Designing a minibinder against an NAD(P)H azoreductase

The target is an NAD(P)H azoreductase from the Terrabacteria group: MDKYLITGATGNIGMYVVEELLSLEKHVKLAVHDVKKAKEKFTDKENIELVKFDFLDDKTFEDALEGIKGIFLVRPPELEHPNKDMLPFLEAAKEKGVEKIVFVSLLGVEKNPIVPHRKIESMIKVLGIPYVFLRPSFFMQNLNTNHREEIRDRDELYIPAGKSKTSFIDTRDIARAAAISLIDEKYRNTAITLTGKRAIDYYEIAKTMSEMLERKIEYKNPSLLKFRKERIKRGTPKEFANVMSILYLTTKLGIAKDINYDLEKIIGREPISFRQYVIDHKNYWIK

The starting binder is a small helical protein: MDREEFVEFMSDLRELMPEDEFARMMEKYFGIEKEDFKKMTNEDLYDYFIEKAKVSLSAFFMGEF

The two are predicted to dock like this:
């Protein structure tokens, strides 16, 4: 009946959008690069369809868009030029009469006209496709991805954040907001900033993780330059280490701590706490 | 982080990579056009980031790298 196209279905948000839509008895079509590989994760699901998809290959667009009511859209990081890389797909979605795009944007994007996420927001608006832009804050899931190894293998949070506080959000809550936004007409043509309920520092993060993992996780708090050097030494590509360093620079400037309460209004419950996030993700940090 | 610490970090970071590479990174991830970046002192960058701090870009790279 109602079928939704999910881009980034194996990513930190998309995997949970699939779960949320299935729980609402919706049909999902998963836009994946490798259908065979994706079948290993999504076998035996009645309301799931897989389709070969690549933003850079317009021959994949027709099958992806067939029968689609709405789209959950994320930008792959490697697509640096959305006017070139993503516009053809957005044009195809407009031509097929897609009723809504829910796009995962960025907190604060409205003040920066040239970042990729702002350009994508602008293209969707100019094409006249109904939308919801979700502008989330800092993901809790960075700790079980970008920082997984240092926590699992070294019992440390090697993060150059000083005493700064960050308003963390769980990607499961973003996914619930996205699923509701796809279905509910109330949010049509709005942009919504999504934060968690509290801003916390990495001393509290270390304490909470130590309690829940039942071992001491130490917050190291290196300088930004020591952080960059150590990440490169541990095999992080230089470009990524540079980006992380500047990101944590902005955190140290105090720009990551703002809170709003729009998330809980949309999802109809309190946001997932950091403590609950750690409980639910313990297996990522077991040696 | 105060202004002096920021300026020192940016000065050190500029010495660790070619200017064209740094300018490309600033444009790609932080929205500063290459030609504008090339004209900016580290003090100008501090003011730019503080102005943008009212509307945070900190989630820019989270979760979908």
């Amino acid at each position: 009946m109602d079928k939704y196209l999910i881009t980034g279905a194996t990513g930190n948000i998309g995997m949970y959008v699939v779960e949320e839509l299935l729980s609402l008895e919706k049909h999902v079509k998963l836009a994946v690069h490798d259908v065979k590989k994706a079948k290993e994760k999504f076998t035996d699901k009645e309301n799931i369809e897989l389709v070969k998809f690549d933003f850079l290959d317009d021959k994949t667009f027709e099958d992806a868009l067939e029968g689609i009511k709405g789209i959950f859209l994320v930008r792959p990081p490697e697509l640096e030029h959305p006017n070139k890389d993503m516009l053809p797909f957005l044009e195809a979605a407009k031509e097929k009469g897609v009723e809504k795009i829910v796009f995962v944007s960025l907190l604060g994007v409205e003040k920066n006209p040239i970042v990729p996420h702002r350009k994508i927001e602008s293209m969707i608006k100019v094409l006249g496709i109904p939308y919801v832009f979700l502008r989330p804050s800092f993901f809790m899931q960075n700790l079980n991805t970008n920082h997984r190894e240092e926590i699992r293998d070294r019992d440390e949070l090697y993060i150059p954040a000083g005493k700064s506080k960050t308003s963390f959000i769980d990607t499961r809550d973003i996914a619930r907001a996205a699923a509701i936004s796809l279905i509910d007409e109330k949010y049509r043509n709005t942009a919504i900033t999504l934060t968690g309920k509290r801003a916390i520092d990495y001393y509290e993060i270390a304490k909470t993780m130590s309690e829940m993992l039942e071992r001491k996780i130490e917050y190291k708090n290196p300088s930004l330059l020591k952080f960059r050097k150590e990440r490169i030494k541990r095999g992080t590509p230089k470009e990524f280490a540079n980006v992380m360093s500047i990101l944590y620079l902005t955190t140290k400037l105090g720009i990551a701590k703002d809170i709003n309460y729009d998330l809980e209004k949309i999802i109809g419950r309190e946001p997932i706490s950091f403590r609950q996030y750690v409980i639910d993700h313990k297996n990522y940090w077991i040696k | 982080m105060d202004r002096e610490e920021f300026v020192e970090f940016m000065s050190d970071l500029r010495e660790l990579m070619p200017e064209d590479e740094f300018a490309r990174m600033m444009e790609k991830y932080f929205g500063i056009e290459k030609e504008d970046f090339k004209k900016m002192t580290n003090e100008d960058l501090y003011d730019y980031f503080i102005e943008k701090a009212k509307v945070s870009l900190s989630a820019f790279f989270m979760g979908e790298f």

The binder's first helix lies against target residues Leu224, Leu225, Ile246, Leu249 and Leu253. Its second helix meets Glu239 and Val243, and its fourth reaches the loops carrying Leu107 and Phe139. Residues numbered above 65 belong to the target; the rest are the binder's unless stated otherwise.

All structures and effects here are computed, not measured, with each effect coming from a comparison of predicted interfaces. Each variant is compared with the parent sequence, meaning the best design so far.

Q: What happens with K52W, K54N, S56M and G63Q? Ser56 packs against Leu107, while Lys52 only grazes Lys111, Lys54 grazes Asp258, and Gly63 grazes the target's Asn12 and Phe139.

A: The variant ranks lower and has no reliable pose. Methionine may crowd the loop beside Ser56, but no single mutation can be blamed.

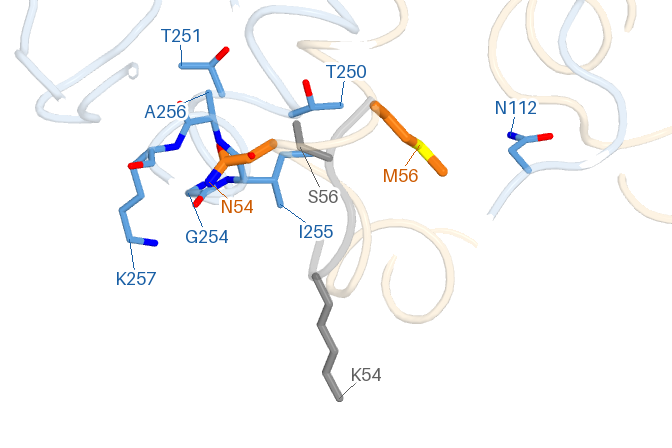
K54N and S56M on the parent's pose near Asn112 and Ile255, with old side chains gray, new ones orange and target residues blue. The close-ups each come from a single predicted structure, whose polar contacts are dashed; only those that persist from model to model count as bonds in the text.

Q: How do D12S, L13V, A53S and S56E fare? Asp12 rests on Leu225, Leu13 on Ile246 and Ser56 on Leu107; Ala53 brushes Ile255.

A: Predicted affinity falls sharply, and the binder cannot be placed with confidence. Valine shortens a hydrophobic contact and glutamate brings charge beside a leucine, either of which could hurt.

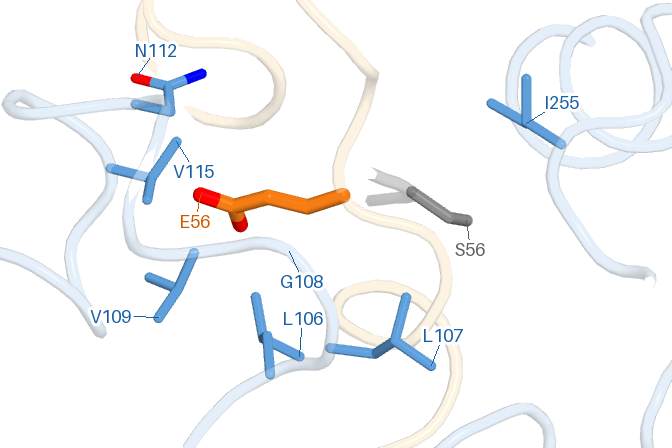
S56E on the parent's pose, beside Leu106, Leu107 and Gly108.

Q: What about L13R, K54E and M62Y? Leu13 contacts Ile246, Lys54 lies near Asp258, and Met62 packs against Phe139 and Asn142.

A: This variant ranks far lower, with an uncertain pose. Arginine probably suits Ile246 poorly, and Asp258 may repel the glutamate.

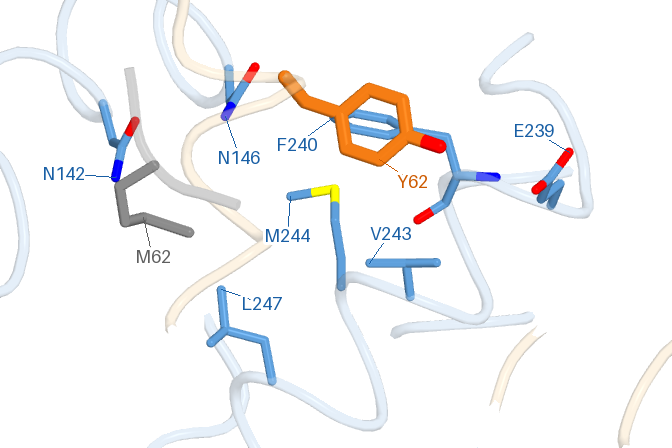
M62Y on the parent's pose, near Asn142, Phe240 and Met244.

Q: What follows from D2K, K52N, V55Q and F61Y? Asp2 and Phe61 have no consistent partner, Lys52 grazes Lys111, and Val55 sits on Gly108.

A: Predicted affinity rises greatly, and this becomes the parent sequence. The binder shifts, letting Tyr61 pack against Phe138, Phe139 and Asn142 and hydrogen bond to Tyr202. Gln55 meets Leu106 and forms a backbone hydrogen bond with Leu107, Lys2 reaches Leu253, and Asn52 remains marginal. A ring with a polar tip plausibly suits the aromatic pocket, though the mutations share the credit.

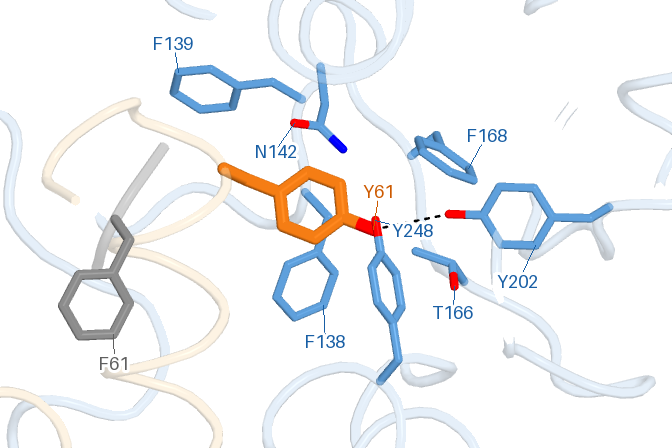
F61Y with the old binder laid onto the new pose, among Phe138, Phe139 and Tyr202.

Q: What do E5L, F60Y and M62L do? Glu5 forms a salt bridge with Lys252. Phe60 packs against Asn146, Phe240, Met244 and Leu247, and Met62 against Val104, Leu106 and Phe139.

A: They are predicted to weaken binding greatly. The pose moves: Tyr60 lies against Arg75 and His117, Leu62 keeps only Phe139, and Leu5 meets Leu253. The added hydroxyl may fit poorly in Phe60's largely nonpolar pocket.

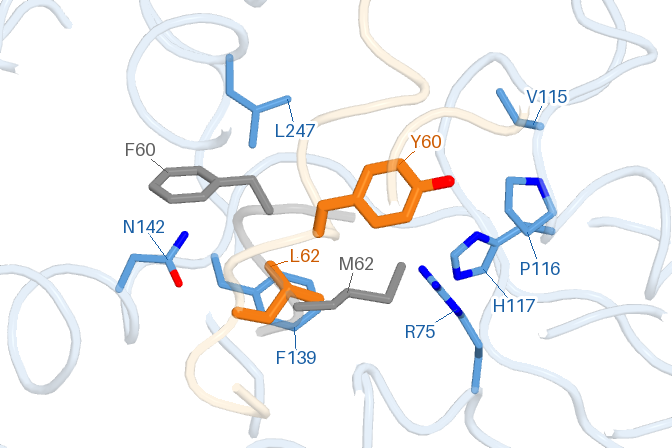
F60Y and M62L, with Arg75, His117 and Phe139.

Q: What if E5L comes with M17V and G31F? Glu5 pairs with Lys252, Met17 brushes Asn242, and Gly31 skims Asn112 and Ile114.

A: The variant ranks higher, and all three mutations enter the parent sequence. Phe31 covers Ile114, Val115 and Pro116, Leu5 trades the salt bridge for packing on Leu249 and Lys252, and Val17 stays peripheral. Gln55 now hydrogen bonds to the Gly108 backbone. Burying more nonpolar surface is the likely benefit, and E5L alone probably does not explain the previous loss.

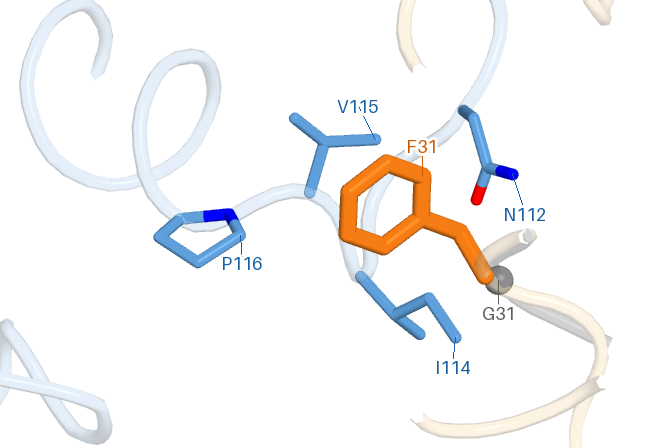
G31F beside Ile114, Val115 and Pro116.

Q: How do L5H, F6Y, L13D and F60I compare? Leu5 contacts Leu249 and Lys252, Phe6 contacts Leu249 and Leu253, Leu13 meets Ile246, and Phe60 occupies the pocket by Met244.

A: Predicted affinity drops steeply, and no dependable pose emerges. The first helix now offers polar groups to a hydrophobic surface, a likely cost alongside losing the Phe60 ring.

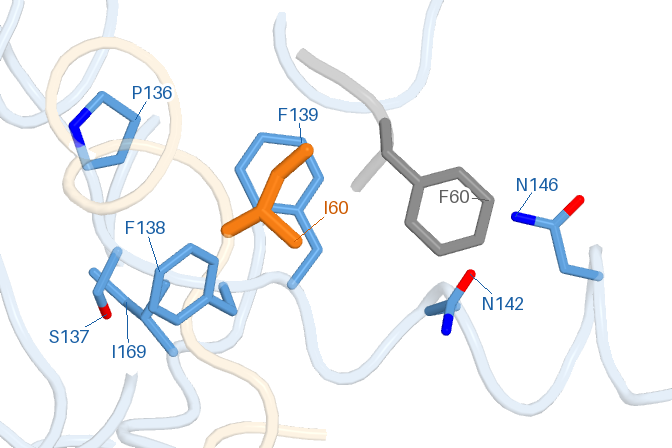
F60I on the parent's pose, near Phe138, Phe139 and Asn146.

Q: What comes of K2N, M10I, I50M and M62Q? Lys2 and Ile50 touch Leu253, Met10 touches Ile246 and Leu249, and Met62 touches Leu106 and Phe139.

A: The ranking is essentially unchanged, so the parent sequence stays. Asn2 keeps Leu253, Ile10 loses Leu249, and Met50 adds Thr250 and Ile255. Gln62 keeps Phe139 and hydrogen bonds to the Ser105 backbone. These positions may be tolerant, or gains and losses may cancel.

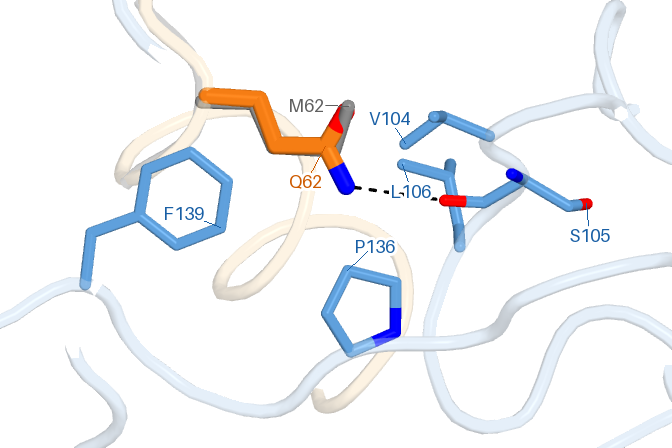
M62Q with Ser105, Leu106 and Phe139.

Q: What is the effect of K2D, K54P and Y61L? Lys2 touches Leu253, Lys54 packs on Leu107 and Ile255 and pairs with Asp258, and Tyr61 sits in the aromatic pocket.

A: They are predicted to weaken binding. Asp2 still touches Leu253, but Pro54 loses the salt bridge, Leu61 loses Phe139 and Tyr202, and Ser58 lets go of Leu107. The missing polar bonds probably matter, and proline may also disturb the helix.

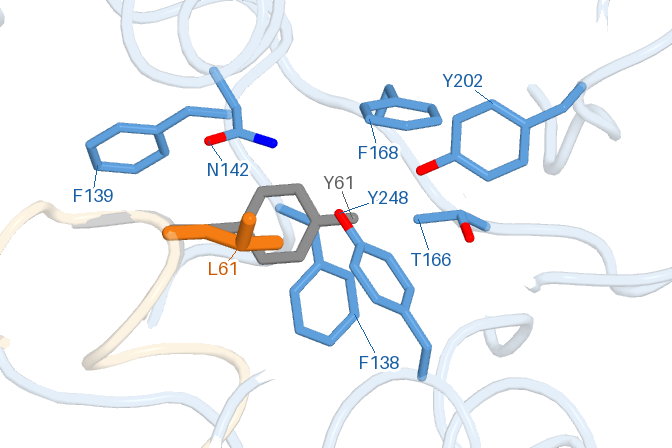
Y61L among Phe138, Phe139 and Tyr202.

Q: Where do L13Y, F30L, E33L and F49I lead? Leu13, Phe30 and Phe49 all contact Ile246; Phe30 also meets Val243 and Leu247, and Phe49 meets Thr250. Glu33 grazes Ile114.

A: The variant ranks much lower and cannot be positioned reliably. Reshaping so much of the cluster around Ile246 may spoil its fit, even with largely hydrophobic replacements.

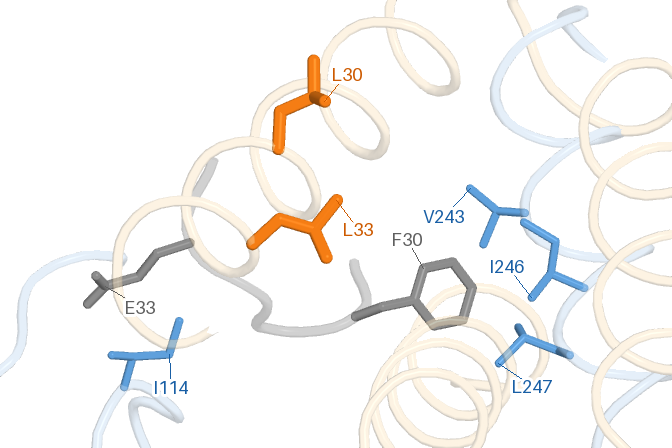
F30L and E33L on the parent's pose, with Ile114, Val243, Ile246 and Leu247.

Q: And F9M, E33Q, E51N and L57V? Phe9 spans Leu224, Leu225, Ser245, Ile246 and Leu249. Glu33 grazes Ile114, Glu51 pairs with Lys111, and Leu57 packs on Phe138 and Leu247.

A: Predicted affinity falls. Met9 retains only Leu224 and Leu249, Val57 loses Leu247, and Asn51 gives up the salt bridge, while Gln33 changes little. Slimmer side chains seem to leave this surface less well covered.

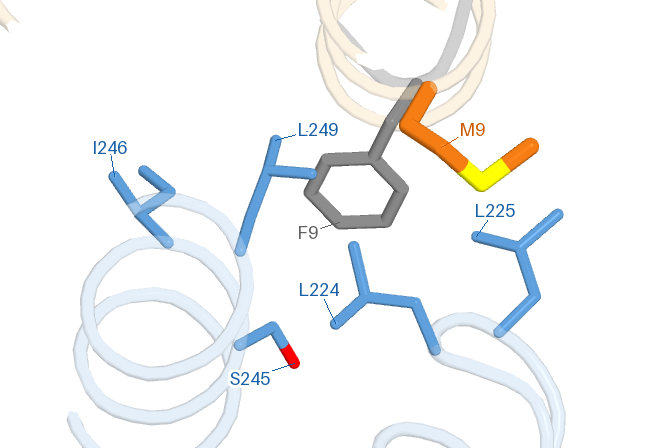
F9M with Leu224, Leu225, Ile246 and Leu249.

Q: What happens with L13A, L16A, F30L and E51Q? Leu13 rests on Ile246, Leu16 on Arg228, and Phe30 on Val243, Ile246 and Leu247; Glu51 pairs with Lys111.

A: A large weakening of binding is predicted. Ala13 loses Ile246, though its backbone hydrogen bonds to Asn242. Ala16 only skims Arg228 and Lys238, Leu30 loses Val243, and Gln51 has no lasting partner. Lost packing and lost charge pairing probably add up.

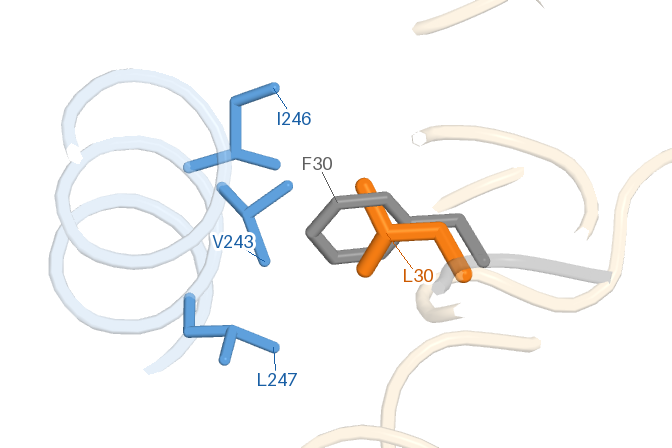
F30L against Val243, Ile246 and Leu247.

Q: How do F6M, L16Y, F60Y and Y61L fare? Phe6 contacts Leu249 and Leu253, Leu16 contacts Arg228, and Phe60 and Tyr61 occupy their pockets by Met244 and Tyr202.

A: The variant ranks lower. Tyr16 keeps Arg228 and Tyr60 stays in place this time, losing Asn146. Met6 loses Leu253, and Leu61 again loses Phe139 and Tyr202 while Ser58 releases Leu107. The repeat suggests that Tyr61 helps seat this stretch of helix.

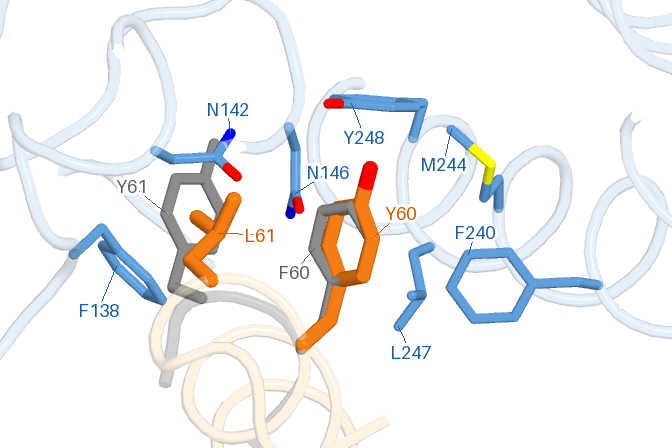
F60Y and Y61L, with Phe138, Asn142, Phe240 and Met244.

Q: What about V17L, F31Q, F49A and N52W? Phe31 covers Ile114, Val115 and Pro116, and Phe49 contacts Ile246 and Thr250. Val17 brushes Asn242, and Asn52 brushes Lys111.

A: Predicted affinity falls a long way, leaving no trustworthy pose. Removing both rings probably uncovers nonpolar surface, though the bulky tryptophan could also interfere.

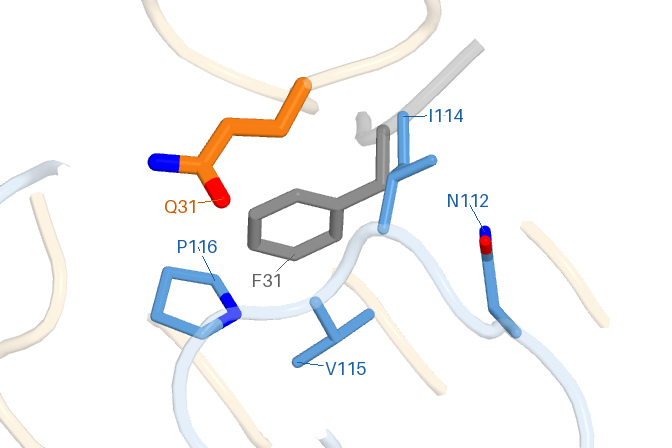
F31Q on the parent's pose, beside Ile114, Val115 and Pro116.

Q: What follows from F49T, Q55V and M62I? Phe49 contacts Ile246 and Thr250, Gln55 hydrogen bonds to Gly108 and touches Val115, and Met62 contacts Leu106 and Phe139.

A: Predicted affinity holds about level, and the parent sequence is retained. Thr49 keeps only Thr250, Val55 trades the hydrogen bond for added packing on Leu106 and Val109, and Ile62 keeps the same partners. Neither Phe49 nor Gln55 appears indispensable, so the earlier losses involving position 49 may owe much to the accompanying mutations.

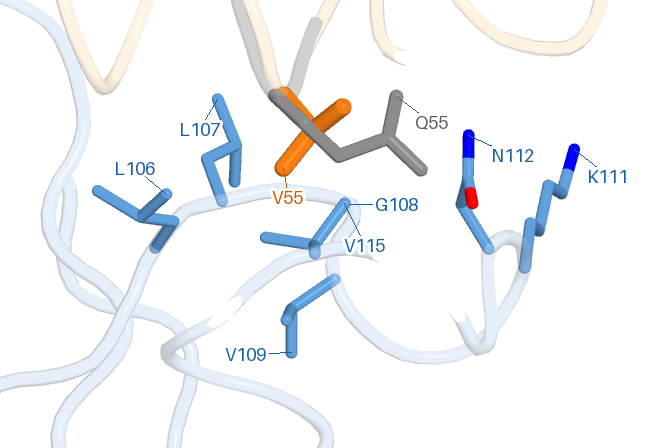
Q55V with Leu106, Gly108, Val109 and Val115.

Q: What do L5F, L16H, L57F and E64Y do? Leu5 contacts Leu249 and Lys252, Leu16 contacts Arg228, and Leu57 contacts Phe138 and Leu247. Glu64 forms a salt bridge with Arg75, touches Pro77 and hydrogen bonds to His117.

A: The variant ranks lower. Phe57 adds Tyr248, Thr251, Ile255 and Ala256, and Phe5 swaps Lys252 for Leu224. Tyr64 keeps its partners but replaces the salt bridge with a hydrogen bond to the Arg75 backbone. His16 loses Arg228, and Tyr29 loses its hydrogen bond to Glu239. These losses may outweigh the extra packing, though the contacts do not settle the cause.

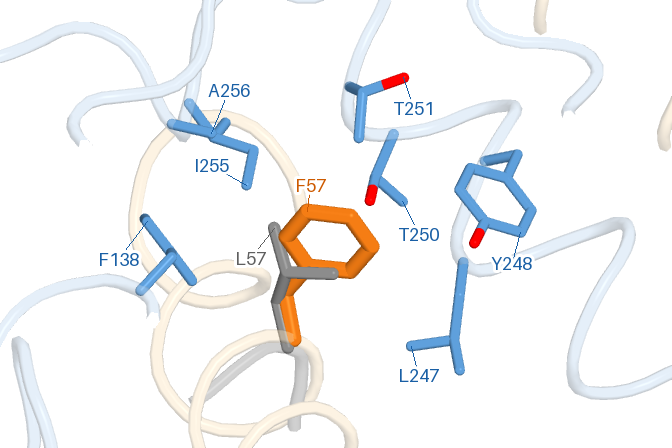
L57F among Phe138, Leu247, Tyr248 and Ile255.

The best design carries D2K, E5L, M17V, G31F, K52N, V55Q and F61Y. It ranks far higher than the start and has a confidently predicted interface: MKRELFVEFMSDLRELVPEDEFARMMEKYFFIEKEDFKKMTNEDLYDYFIENAKQSLSAFYMGEF

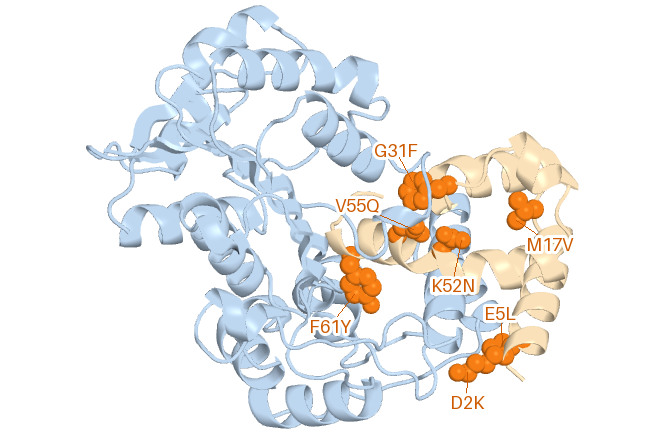
The final complex, with the target pale blue, the binder pale orange and side chains that differ from the start as orange spheres.

Because mutations come in groups, the preferences of individual positions are inferences. The predictions favor broad hydrophobic cover of the target helix running through Val243, Ile246, Leu249 and Leu253, supplied by binder residues Leu5, Phe6, Phe9, Leu13 and Phe30, with Leu16 against Arg228. They also favor Phe31 over Ile114 to Pro116, a medium-sized Leu57 by Phe138, Phe60 in the pocket by Met244, and Tyr61 reaching Tyr202. Around these, they favor keeping the charge pairs of Glu51 with Lys111, Lys54 with Asp258, and Glu64 with Arg75.

Positions 2, 10, 49, 50, 55 and 62 accept some substitutions with little predicted change. The predictions argue against replacing Leu13 or Phe60, shrinking the rings at 9, 30, 31 and 61, enlarging Ser56, or putting charge against Ile246.